A tryptophan is the only aromatic side chain in this site on the target, an Rrf2 family transcriptional regulator. It shares the surface with leucines, valines, several arginines and a polar loop.

Target sequence: MSANSRLTVATHILAWMALVARRTSDPVTSERIALSVNTNPVVIRRTLGLLAKAGLVESYRGINAGWRLTKRADAITLRDVHSALNESAPFALHPSTPNQACPVGRGIGAALGSVYDSIDDVLRRELAVTTVEDILEKTLAGR

Starting minibinder, 63 residues: SSSEAEELRRLYLAWRAEALRNFRRWRAEDGDDDGEDEDAAEARAERWMERMYTWFADEVLGQ

Modelled complex:
Amino acid sequence: MSANSRLTVATHILAWMALVARRTSDPVTSERIALSVNTNPVVIRRTLGLLAKAGLVESYRGINAGWRLTKRADAITLRDVHSALNESAPFALHPSTPNQACPVGRGIGAALGSVYDSIDDVLRRELAVTTVEDILEKTLAGR
Amino acid sequence: SSSEAEELRRLYLAWRAEALRNFRRWRAEDGDDDGEDEDAAEARAERWMERMYTWFADEVLGQ
Repeated sequence: MSANSRLTVATHILAWMALVARRTSDPVTSERIALSVNTNPVVIRRTLGLLAKAGLVESYRGINAGWRLTKRADAITLRDVHSALNESAPFALHPSTPNQACPVGRGIGAALGSVYDSIDDVLRRELAVTTVEDILEKTLAGR
Repeated sequence: SSSEAEELRRLYLAWRAEALRNFRRWRAEDGDDDGEDEDAAEARAERWMERMYTWFADEVLGQ
């Protein structure tokens, strides 16, 4: 199992945008976001695109171009962010069909599938408990 | 405390130096030239980072 930082990067973007929104109503450019998060701007623009498709941010064009949150940070859960990123479930069945003439091969997909669905449900429920605002407040309070 | 504020400034400046190096590198790699001189772009980025510091340093210090 390999870890990736996509949820971390997306959450950082949103928390940072929420912080900046306390000082200015102007949209922020992807360049400023990439600079502040210290992440490759290509990754930032791709991530913002996914967040926009999910309705969490919106882009502005013209003189005051940039990005803004579409809703309050306390209305965005980590589940919302995780879903926007189209993250894979932590475990997957083998894509090849196993031997159907073997009782293990015939039944393994259903048996493990139900376990994996339960794990995914727990993951999604836990992510729904925490908002972007909660994360921002933890960073401001905690050391 | 003033020692915490001095430490925060030092950490920010170290981070800023690295962030500006990454910024310059990524602009060169992306190839998206907006016509802006590299030194001018870096100066603009530095001003933005300093504004962020000015806005939020007290919150980081718990003040």

The structures and binding effects described here came from prediction, not measurement.

In the starting design, binder helix 1 laid F23 against target E31 and L35, and W26 across target N38 to P41. Helix 2 contributed W48, M49, M52, W55 and F56. Below, residues belong to the binder unless labelled as the target's. Each candidate was compared with the parent sequence, the best design so far, and only improvements were carried forward.

## Candidate 1

The W26->T and W55->K swaps were predicted to hurt binding severely. W26 had covered target N38 to P41, while W55 had rested on target R23 and T24. No reliable pose emerged. Threonine probably covered too little surface, and lysine may have been repelled by the arginine.

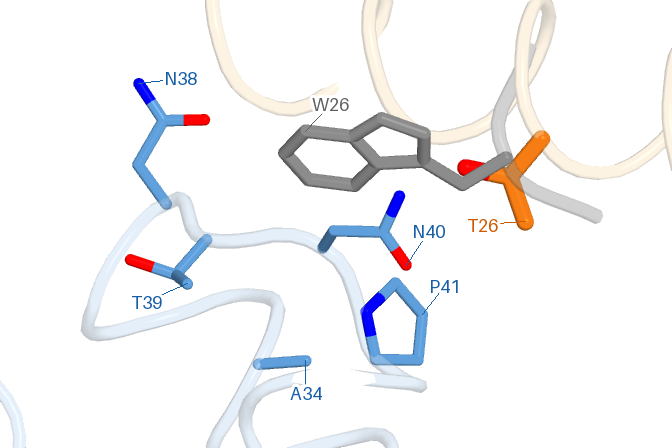
W26->T, overlaid on the parent's pose, shows the old side chain in gray, the new in orange, and target A34 and N38 to P41 in blue. These views use one predicted model apiece and draw its polar contacts as dashes; some don't hold up in repeat predictions, and the text doesn't count them.

## Candidate 2

With M49->T and R51->W, estimated affinity was far below the parent sequence's. M49 had touched target L35, and R51 had sat near the like charge of target R32. The binder could no longer be placed confidently, so any relief of repulsion was apparently outweighed by lost hydrophobic contact or added bulk.

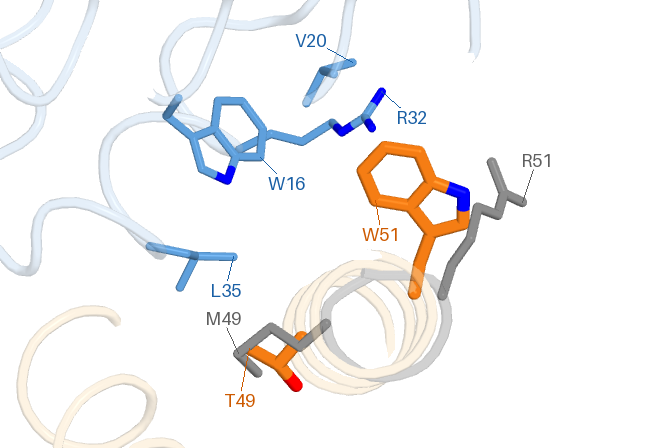
R51->W and M49->T appear with target W16, V20, R32 and L35.

## Candidate 3

Following M52->R and F56->T, the binder was expected to bind far less tightly. M52 had lain against target W16 and V20, and F56 against target L19 and R23. The pose became uncertain, plausibly because threonine left hydrophobic surface uncovered and arginine added positive charge to an already basic region.

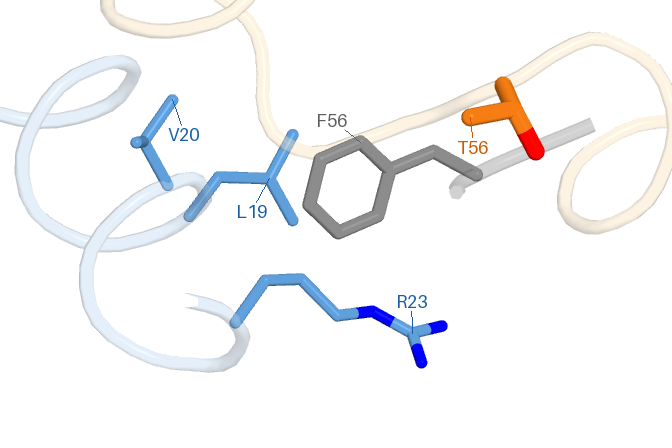
F56->T is overlaid on the parent's pose near target L19, V20 and R23.

## Candidate 4

Together, R44->Q, A45->K and E59->K greatly weakened modelled binding. These helix 2 positions had supplied a salt bridge to target E31 and contacts with target L35 and L140, respectively. No dependable complex was obtained. The lysines may have been poorly suited to leucines surrounded by arginines.

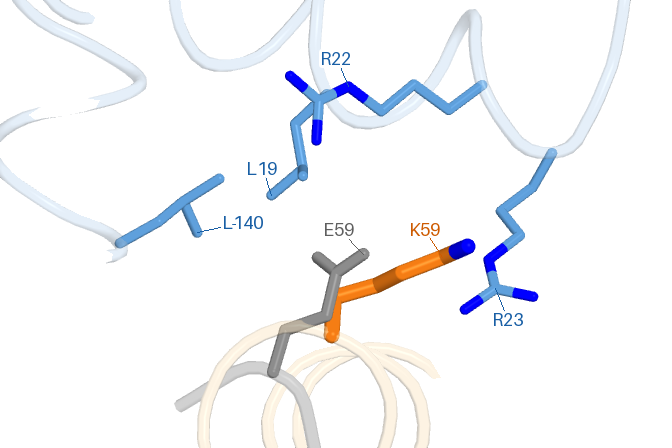
E59->K is overlaid on the parent's pose near target L19, R22, R23 and L140.

## Candidate 5

The F23->M, D30->E variant had an estimated affinity close to that of the parent sequence, which was retained. On helix 1, M23 still met target L35 but lost target E31. E30 preserved the salt bridge to target R45 and also reached target V42. Conserving hydrophobicity and charge seemed sufficient here.

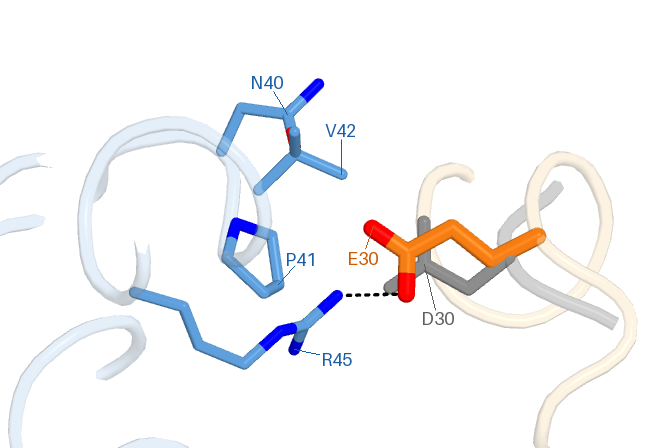
D30->E appears with target N40, P41, V42 and R45.

## Candidate 6

After E42->V and M52->D, the binder was predicted to bind more tightly, and it became the parent sequence. Position 52 exchanged hydrophobic contact with target W16 and V20 for a salt bridge to target R32. Position 42 had no lasting contact in either form.

Elsewhere, W15 gained a hydrogen bond to the backbone of target L35, D30 gained one to target N40, and W26 reached target A34, while W48, W55 and F56 each lost an interaction. Pairing an acid with the arginine was a plausible cause, although neither swap was tested alone.

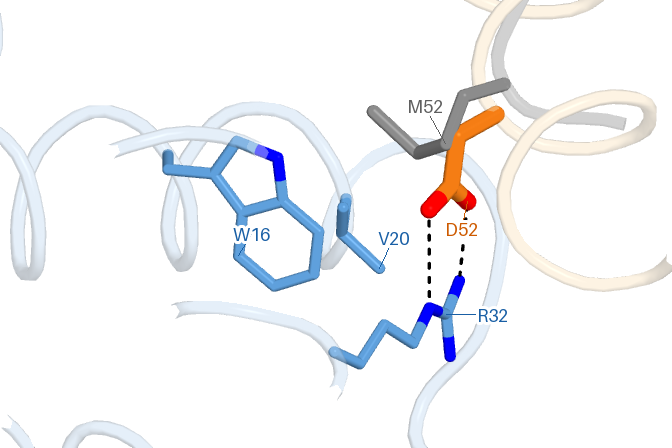
M52->D appears with target W16, V20 and R32.

## Candidate 7

The A28->R and R51->Q swaps helped predicted binding and were carried forward. Neither position, one on each helix, touched the target consistently before or after, so the contacts did not explain the gain.

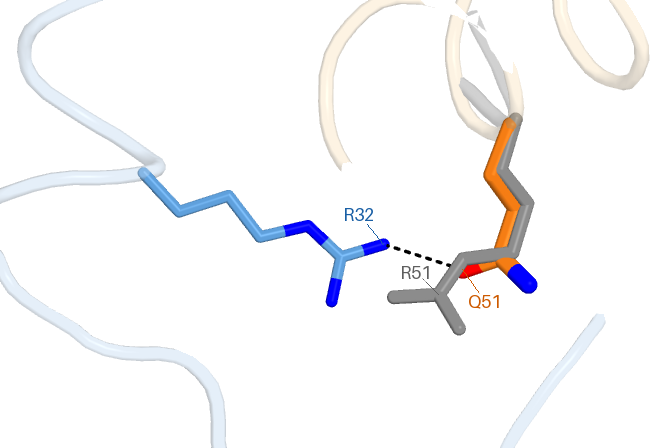
R51->Q appears with target R32.

## Candidate 8

For F23->W, E59->R and V60->L, computed affinity fell far below the parent's. E59 had by now been touching target L19 and forming salt bridges with target R22 and R23. R59 instead put a positive charge beside target R22. Since W23 kept the old partners and L60 reached target R143, charge reversal seemed the likeliest liability.

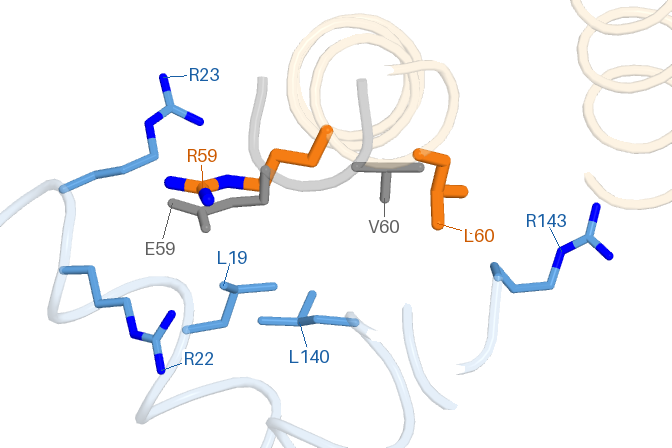
E59->R and V60->L appear with target L19, R22, R23, L140 and R143.

## Candidate 9

Following A17->V, E18->K and D33->N, tighter binding was expected, and all three entered the parent sequence. E18 on helix 1 had only grazed target N38, and none of the new residues, including N33 in the loop, held a steady contact. The swaps reduced negative charge, but the interface offered no clear explanation.

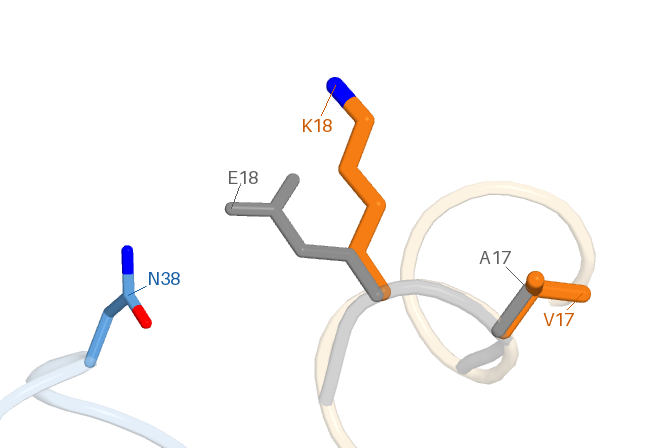
E18->K and A17->V appear with target N38.

## Candidate 10

The W55->L and V60->I pair badly hurt predicted binding. L55 kept target R23 but traded target T24 for target V20. I60 stayed on target R143 and added a backbone hydrogen bond. The new contacts perhaps could not replace a broad indole ring lying against arginine.

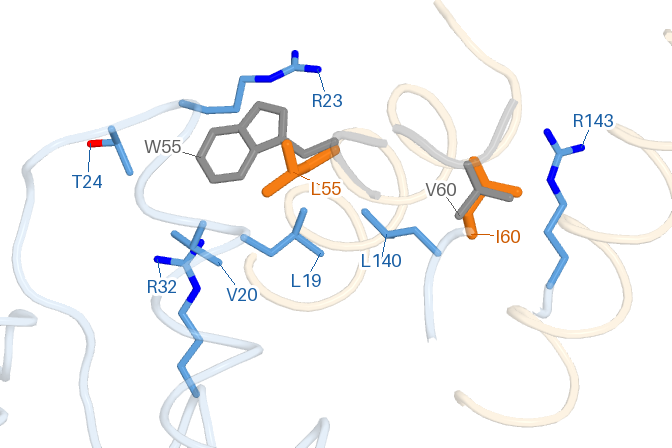
W55->L and V60->I appear with target V20, R23, T24 and R143.

## Candidate 11

The E4->Y, E59->I variant's affinity was estimated to be lower than the parent's. Y4 lost the salt bridge to target R143. I59 touched target L140 but gave up the bridges to target R22 and R23, and D58 also lost its bridge to the latter. Hydrophobic contact apparently did not compensate for charge pairing.

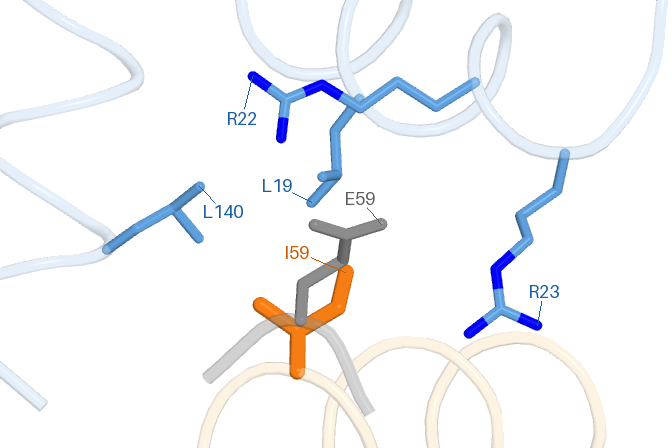
E59->I appears with target L19, R22, R23 and L140.

## Candidate 12

With A19->Q, D52->P and F56->R, the binder was predicted to hold far less tightly. A19 had brushed target L35, D52 had paired with target R32, and F56 had covered target W16, L19 and V20. No trustworthy pose remained. Proline probably disrupted helix 2, while arginine would have brought charge to a hydrophobic patch.

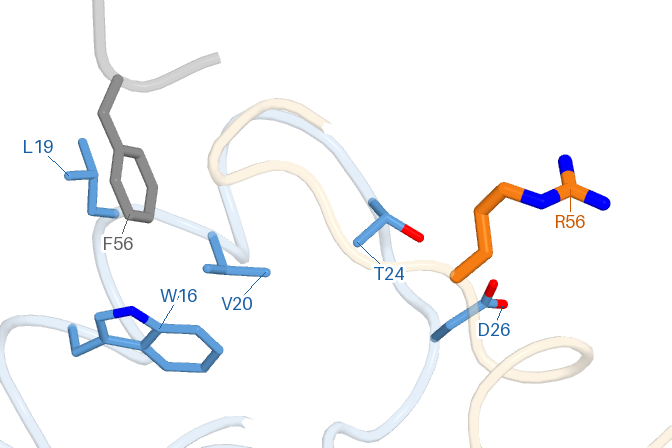
F56->R is overlaid on the parent's pose near target W16, L19 and V20.

## Candidate 13

The R27->W and D58->R swaps sharply impaired computed binding. Position 27 only skimmed target E31 either way, whereas R58 lost the salt bridge to target R23. E4 also parted from target R143. Repulsion near the end of helix 2 may have shifted the binder.

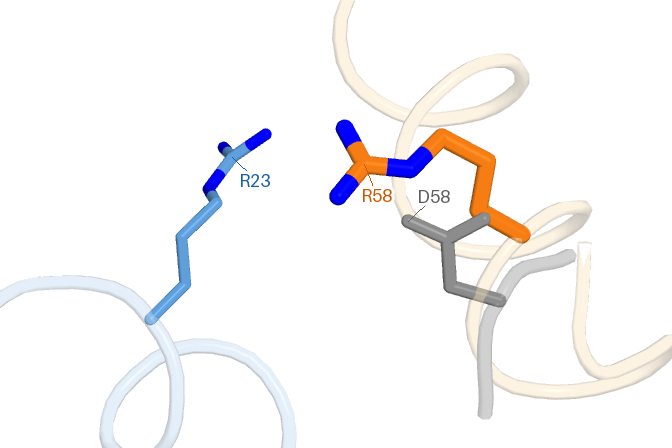
D58->R appears with target R23.

## Candidate 14

For F23->Y and F56->L, estimated affinity was much lower than the parent's. Y23 retained its contacts and added a hydrogen bond to target E31. L56 kept target L19 but no longer reached target W16 or V20. Reduced coverage was a likely cost, though a penalty for burying the tyrosine hydroxyl could not be excluded.

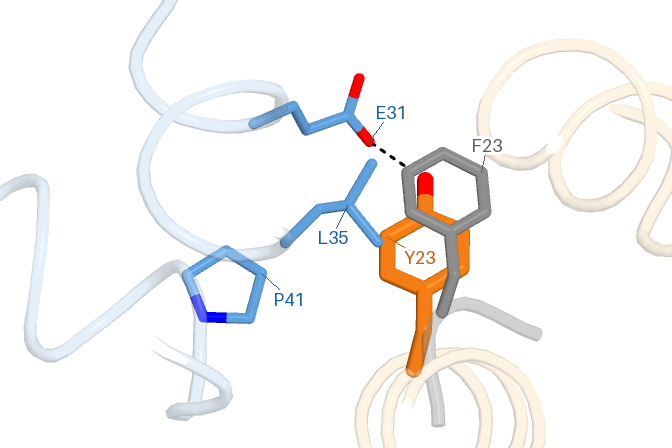
F23->Y appears with target E31, L35 and P41.

## Candidate 15

After E4->S and D30->Y, the binder was expected to bind less tightly. S4 lost the salt bridge to target R143, and Y30 leaned on target N40 where aspartate had made a hydrogen bond. Either polar loss, at opposite ends of helix 1, could have mattered.

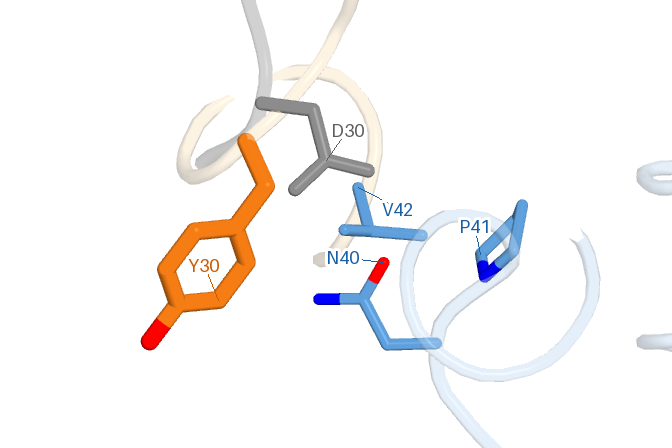
D30->Y appears with target N40, P41 and V42.

## Candidate 16

The W48->Y and F56->Y swaps were predicted to damage binding heavily. Y48 kept target R32 but lost target E31. Y56 merely grazed target L19, leaving target W16 and V20. The smaller ring at 48 and a hydroxyl facing nonpolar surface at 56 may both have contributed.

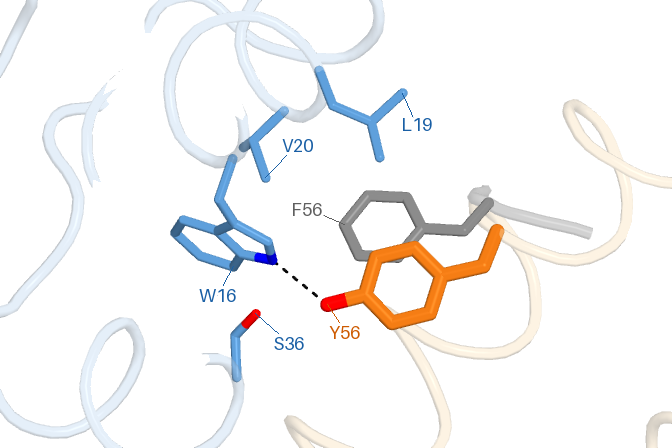
F56->Y appears with target W16, L19, V20 and S36.

## Candidate 17

With A19->E, F23->W and E59->I, modelled affinity lay far below the parent's. A19 and F23 had been next to target L35, and E59 had paired with target R22 and R23. The binder's placement became unreliable. Because E59->I had accompanied a milder loss in candidate 11, added charge or bulk near the leucine probably deepened this one.

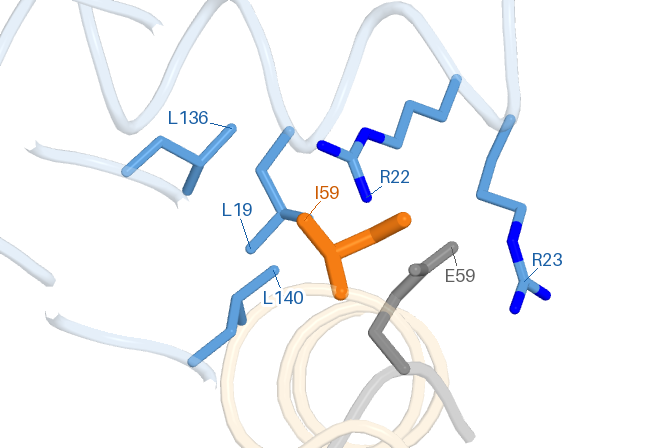
E59->I is overlaid on the parent's pose near target L19, R22, R23 and L140.

## Candidate 18

Following D30->G, A45->G and E59->D, far looser binding was predicted. G30 lost the hydrogen bond to target N40, while G45 remained marginally in touch with target L35. D59 kept its charge but lost the bridges to target R22 and R23. Aspartate was perhaps too short, and the glycines may have loosened both helices.

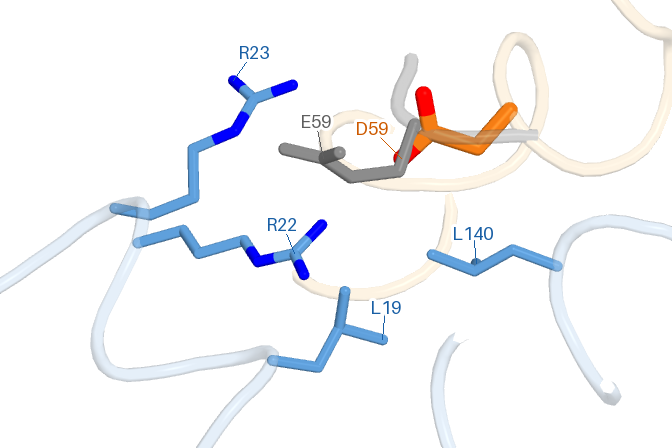
E59->D appears with target L19, R22, R23 and L140.

## The resulting design

Candidate 9 was the best overall, with predicted binding far better than the starting design's. It carried A17->V, E18->K, A28->R, D33->N, E42->V, R51->Q and M52->D.

Final sequence: SSSEAEELRRLYLAWRVKALRNFRRWRREDGDNDGEDEDAAVARAERWMEQDYTWFADEVLGQ

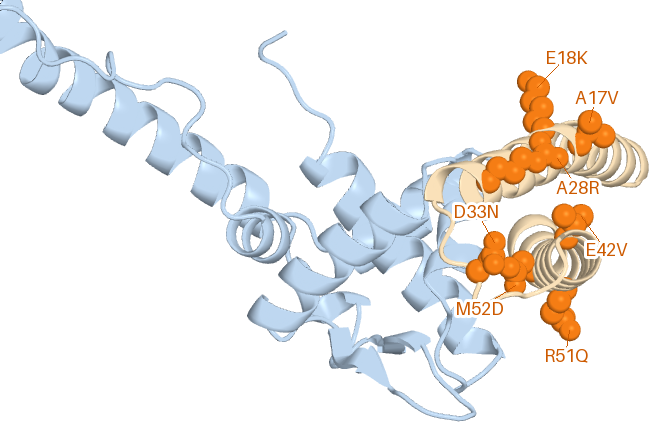
The final complex shows the target in pale blue and the binder in pale orange, with side chains that differ from the start as orange spheres.

The predictions favored a hydrophobic, largely aromatic face edged with acids. F56 covered target W16, L19 and V20, and F23 and M49 met target L35. W26 spanned the loop around target N38, while W48 and W55 lay against target R32 and R23, respectively. Methionine appeared acceptable at 23, but every candidate replacing F56 or one of these tryptophans fared much worse.

Among the acids, D52 paired with target R32, D58 with target R23, E59 with target R22 and R23, and E4 with target R143. Glutamate's reach seemed useful at 59, whereas either acid appeared tolerable at 30. N22 hydrogen-bonded to target N38, and R44 complemented target E31.

The predictions argued against positive charge at 58 and 59, smaller or more polar residues at 56, and proline or glycine within the helices. Because swaps always came in groups, each preference for a single position remained an inference.